Target, hemerythrin from a Clostridiaceae bacterium: MECISKDLRKEHDAILFGLTILEHLAELVRAESGYDVDDLKGMVDFFRYFADKCHHGKEEDILFPAMEIAGIPKVNGPIGVMLNEHEVGRKLIKGMDSAITGNEVDKEEFANAADLYVELLRSHISKENNVLFPMGDRRIPVSRQKELQEEFDKFEKEIMGEGKHEEVHSFIEDMEVKYLH

Starting binder, a 73-residue minibinder: MTERERAIEAFVDARLPEYLELKRLARKNDGGPLTPEERARFEAAARRFFSQPLPEDLMDEVFDLFFARVDAQ

The site combined a target loop, G71 to G77, with helical surfaces bearing P78, V81, M82 and residues from K127 to R139. The binder laid mostly aromatic side chains across this largely nonpolar patch, while its D60, D64 and D71 formed salt bridges with the target's R138 and R139. All structures and outcomes described here were computed, not measured.

## Candidate 1: A26S and F67W

The binder's A26, in helix 1, grazed target P73, V75 and N76; F67, in helix 3, rested on target M135 and R139. The variant was predicted to be strongly affinity-enhancing and became the running best.

S26 packed against P73 and hydrogen-bonded to the V75 backbone. W67 additionally reached I72 and R138 and hydrogen-bonded to the M135 backbone, although binder G32 lost its backbone hydrogen bond to N76. Both new side chains offered donors to the target's main chain, a plausible benefit that could not be apportioned between them.

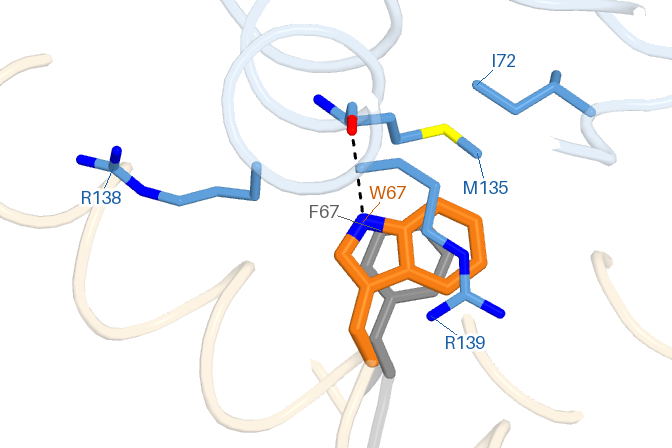
F67W beside target I72, M135, R138 and R139, with the old side chain gray, the new one orange and target residues blue. Only one of the repeated predictions is pictured each time, with dashes for its possible hydrogen bonds; the text counts only contacts that most of the models share.

## Candidate 2: E18N

E18, in binder helix 1, had no persistent target contact. E18N appeared to leave predicted binding essentially unchanged and was not kept. N18 also stayed clear of the target, probably explaining the tolerance, though G32 regained its bond to N76.

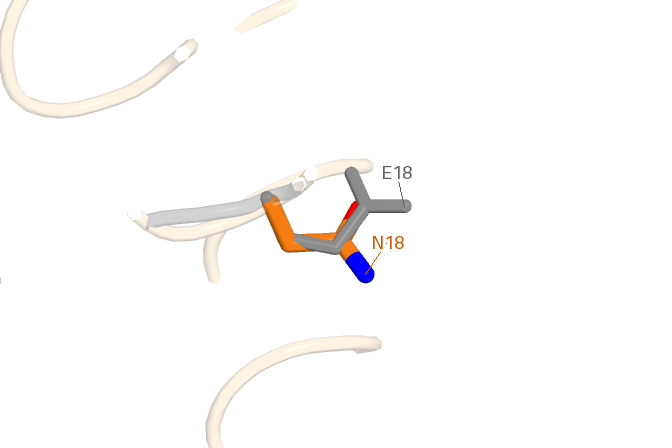
E18N, with no target residue close enough to draw.

## Candidate 3: D71S

D71, in binder helix 3, formed a salt bridge with target R139. Modelling indicated a large loss in affinity, with no reliable binding arrangement. Serine, shorter and uncharged, presumably could not replace the carboxylate's attraction to arginine.

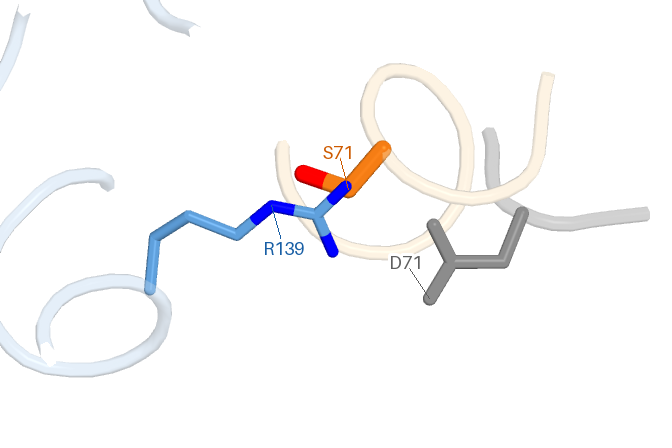
D71S overlaid on the earlier pose, near target R139.

## Candidate 4: S26L

The binder's S26 lay against target P73 and bonded to the V75 backbone. This candidate was predicted to bind far more weakly than the running best and could not be placed with confidence. Leucine lacks the hydroxyl and probably crowded a space that had accommodated alanine and serine.

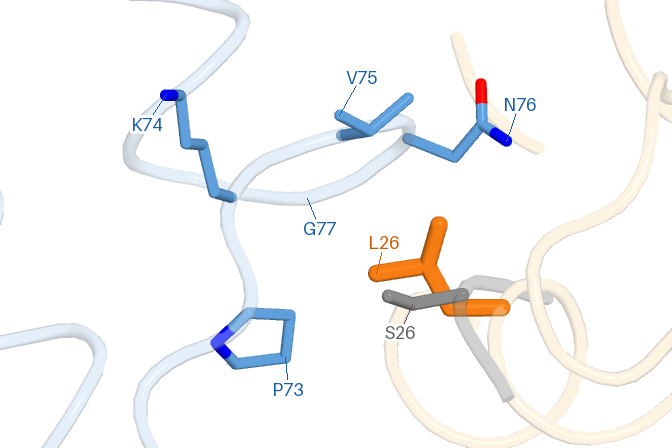
S26L overlaid on the earlier pose, beside target residues P73 to G77.

## Candidate 5: M59I

M59, in binder helix 3, packed against target N130 and P134. M59I was classed as sharply affinity-lowering in the prediction, which left its position on the target uncertain. Isoleucine branches close to the backbone and may have lacked methionine's reach and flexibility.

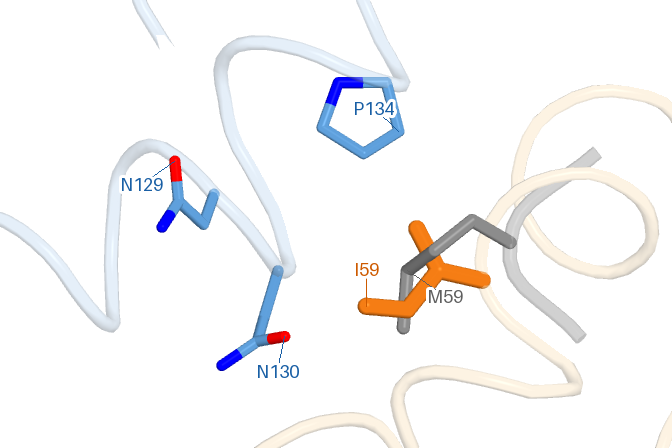
M59I overlaid on the earlier pose, near target N129, N130 and P134.

## Candidate 6: L22F and L25M

In binder helix 1, L22 rested on target P78 and L25 brushed N76. Together the substitutions appeared to impair predicted binding severely, and no dependable complex emerged. A rigid ring might have crowded P78, but either change could have been responsible.

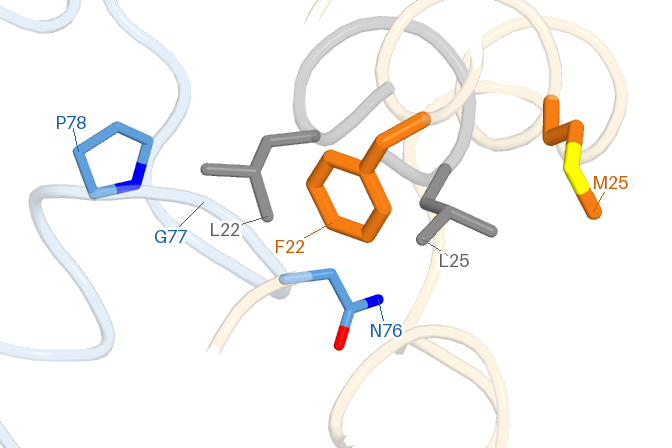
L22F and L25M overlaid on the earlier pose, near target N76, G77 and P78.

## Candidate 7: M59Q

The binder's M59, still against target N130 and P134, was exchanged for glutamine. The calculation gave a clear gain in affinity, and this candidate became the running best.

Q59 retained the packing on P134 and hydrogen-bonded to target R9 and the N129 backbone; G32 again bonded to N76. Glutamine, unlike isoleucine, shares methionine's unbranched stem, and its amide tip, both donor and acceptor, probably suited this polar rim of the site.

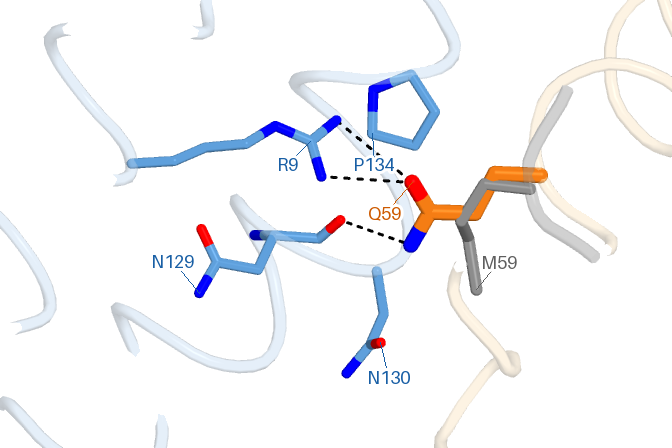
M59Q beside target R9, N129, N130 and P134.

## Candidate 8: L22M and P53K

The binder's L22 contacted target P78, while P53, in a binder loop, skimmed N130. The candidate was expected to bind about as strongly as the running best and was not adopted.

M22 packed against G77 and P78, K53 grazed S126 and N130, and binder D60 lost its salt bridge to R138. Flexible methionine apparently filled leucine's nonpolar role.

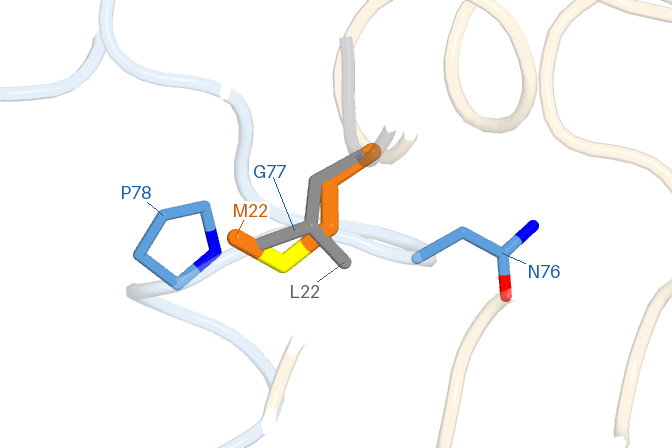
L22M beside target N76, G77 and P78.

## Candidate 9: P53K and L54V

Next to the binder's P53, with its light touch on target N130, L54 made a backbone hydrogen bond to the same residue. The pair was predicted to be affinity-preserving, and the running best stood.

K53 packed against N130, which V54 now only brushed. Binder R15 reached V131, and the D60 salt bridge again disappeared. Small gains and losses may have cancelled.

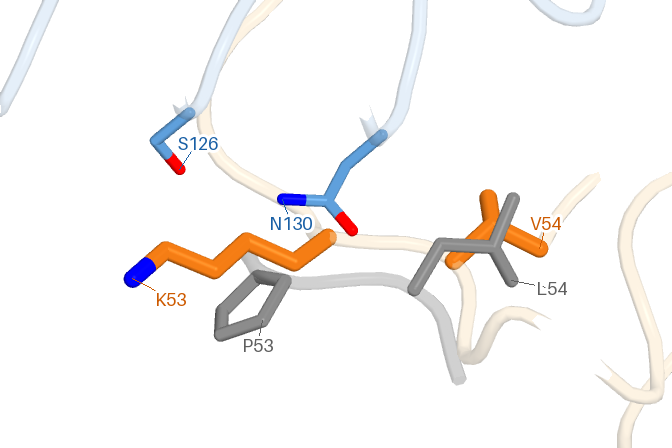
P53K and L54V near target S126 and N130.

## Candidate 10: F42A and L54V

F42, in binder helix 2, covered target N76 and V81, while L54 bonded to N130 through its backbone. These substitutions appeared to impair binding in the model and were dropped.

A42 reached only N76, while V54 formed a main-chain hydrogen bond with N130. Binder Y19 left P78 and bonded to the G71 backbone, S26 and G32 lost their hydrogen bonds, and P53 and Q59 gained interactions with N130. Since L54V had been tolerated alongside P53K, the missing ring was the likelier cause, though it was not tested alone.

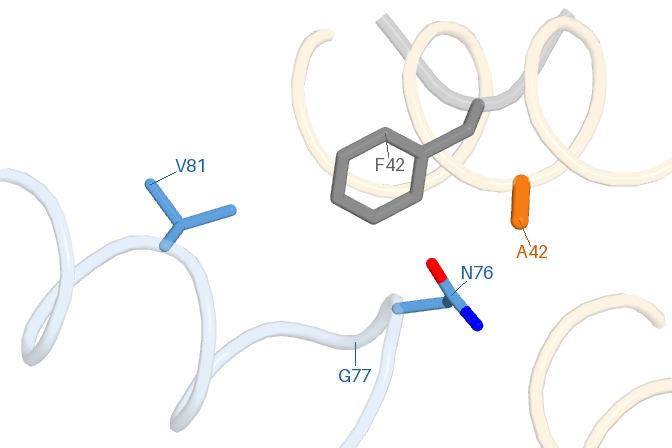
F42A beside target N76, G77 and V81.

## Candidate 11: R39Q

R39, in binder helix 2, made only glancing contact with target N76. The computed result was a large loss in affinity, without a trustworthy bound structure. So slight a contact did not explain it; arginine may have supported the binder's own fold.

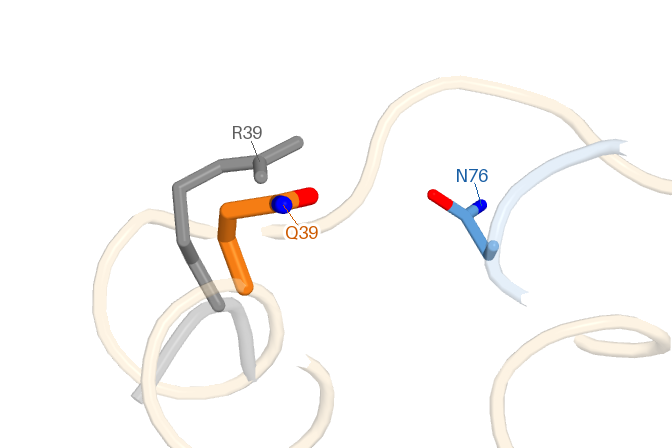
R39Q overlaid on the earlier pose, near target N76.

## Candidate 12: P53K

The binder's P53, at the fringe of target N130, was now changed alone. This candidate was predicted to bind about as well as the running best, which was retained. K53 only skimmed S126 and N130, suggesting a permissive edge position.

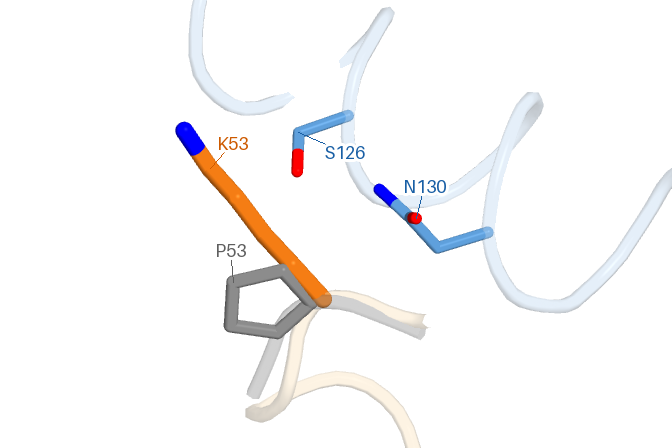
P53K near target S126 and N130.

## Candidate 13: W67V

The binder's W67 spanned target I72, M135, R138 and R139 and bonded to the M135 backbone. W67V was modelled as strongly affinity-lowering, with no credible placement. Valine probably covered too little of a surface that phenylalanine and tryptophan had both occupied.

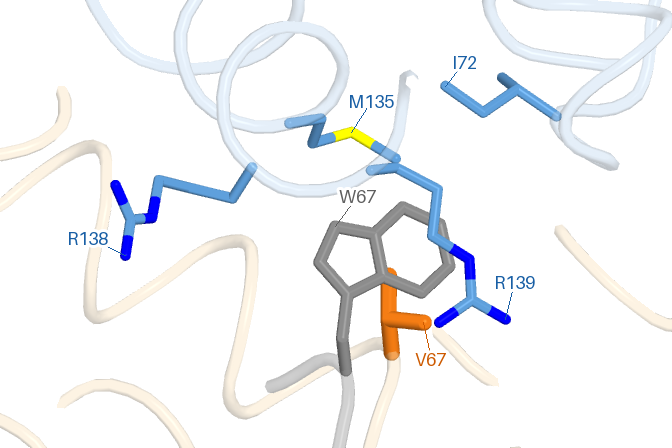
W67V overlaid on the earlier pose, beside target I72, M135, R138 and R139.

## Candidate 14: D30K

D30, in a binder loop, had no lasting target contact. D30K appeared to impair predicted binding greatly, leaving the complex ill-defined. The contacts offered no explanation, though reversing the charge might have disturbed the loop.

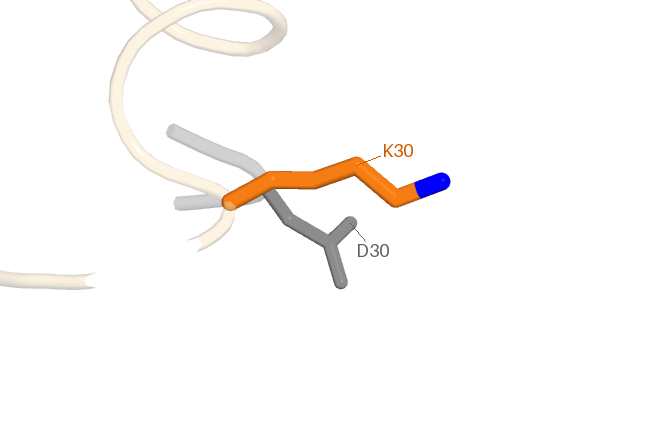
D30K overlaid on the earlier pose, with no target residue close enough to draw.

## Candidate 15: N29S and R39Q

The binder's loop residue N29 had no regular target contact, and R39 just reached target N76. The prediction was a large loss in affinity, with no convincing arrangement. R39Q alone had done likewise, so the effect of N29S remained unknown.

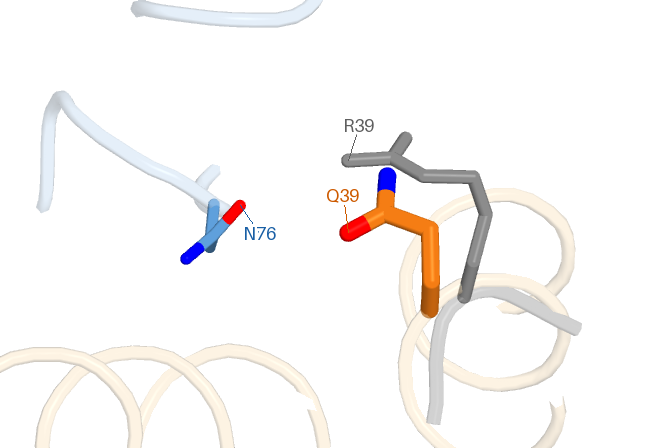
R39Q overlaid on the earlier pose, near target N76.

## Candidate 16: F42L and F50N

In binder helix 2, F42 lay on target N76 and V81, and F50 on P78, V81, M82, K127 and V131. This candidate was predicted to bind far more weakly than the running best and had no reliable pose. Small, polar asparagine seemed poorly matched to the nonpolar patch, but F42L could also have contributed.

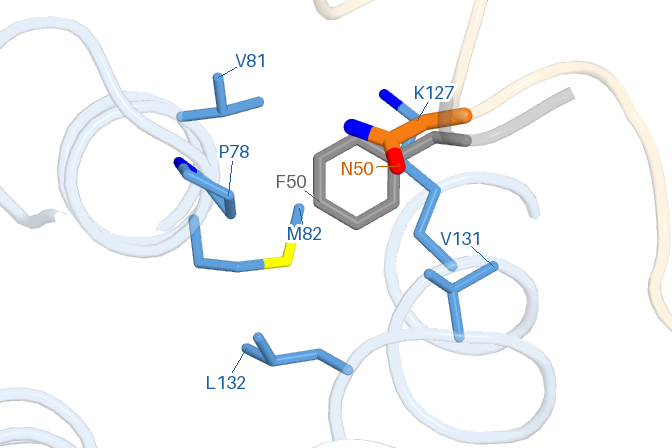
F50N overlaid on the earlier pose, among target P78, V81, M82, K127, V131 and L132.

## What the predictions favored

Candidate 7, carrying A26S, M59Q and F67W, was the overall best, with a confidently modelled interface and predicted binding far stronger than at the start.

Its sequence: MTERERAIEAFVDARLPEYLELKRLSRKNDGGPLTPEERARFEAAARRFFSQPLPEDLQDEVFDLFWARVDAQ

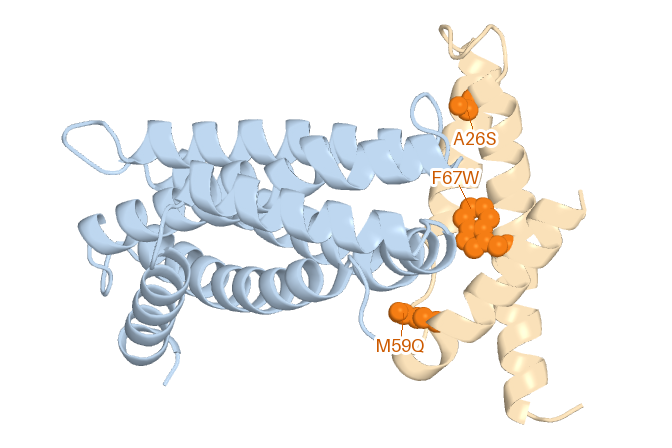
The final complex, with the target pale blue, the binder pale orange and side chains differing from the start as orange spheres.

The predictions favored an aromatic centre edged with well-placed polar groups. Binder Y19, F42, F49, F50 and F63 covered the target's P73, P78, V81, V131 and M135, although none was changed alone. Position 67 suited a large aromatic beside M135, and position 22 took leucine or methionine against P78. Around this centre, the preferred residues were a small serine at 26 for the V75 backbone, glutamine at 59 for R9 and N129, and aspartate at 71 for R139. D60 and D64 paired with R138, though the D60 bridge seemed dispensable.

Positions 18 and 53 tolerated the changes tried. The predictions argued against bulk at 26, isoleucine at 59, shrinking the interface aromatics or removing the charge at 71. They also disfavored R39Q and D30K, although both positions made little or no contact with the target.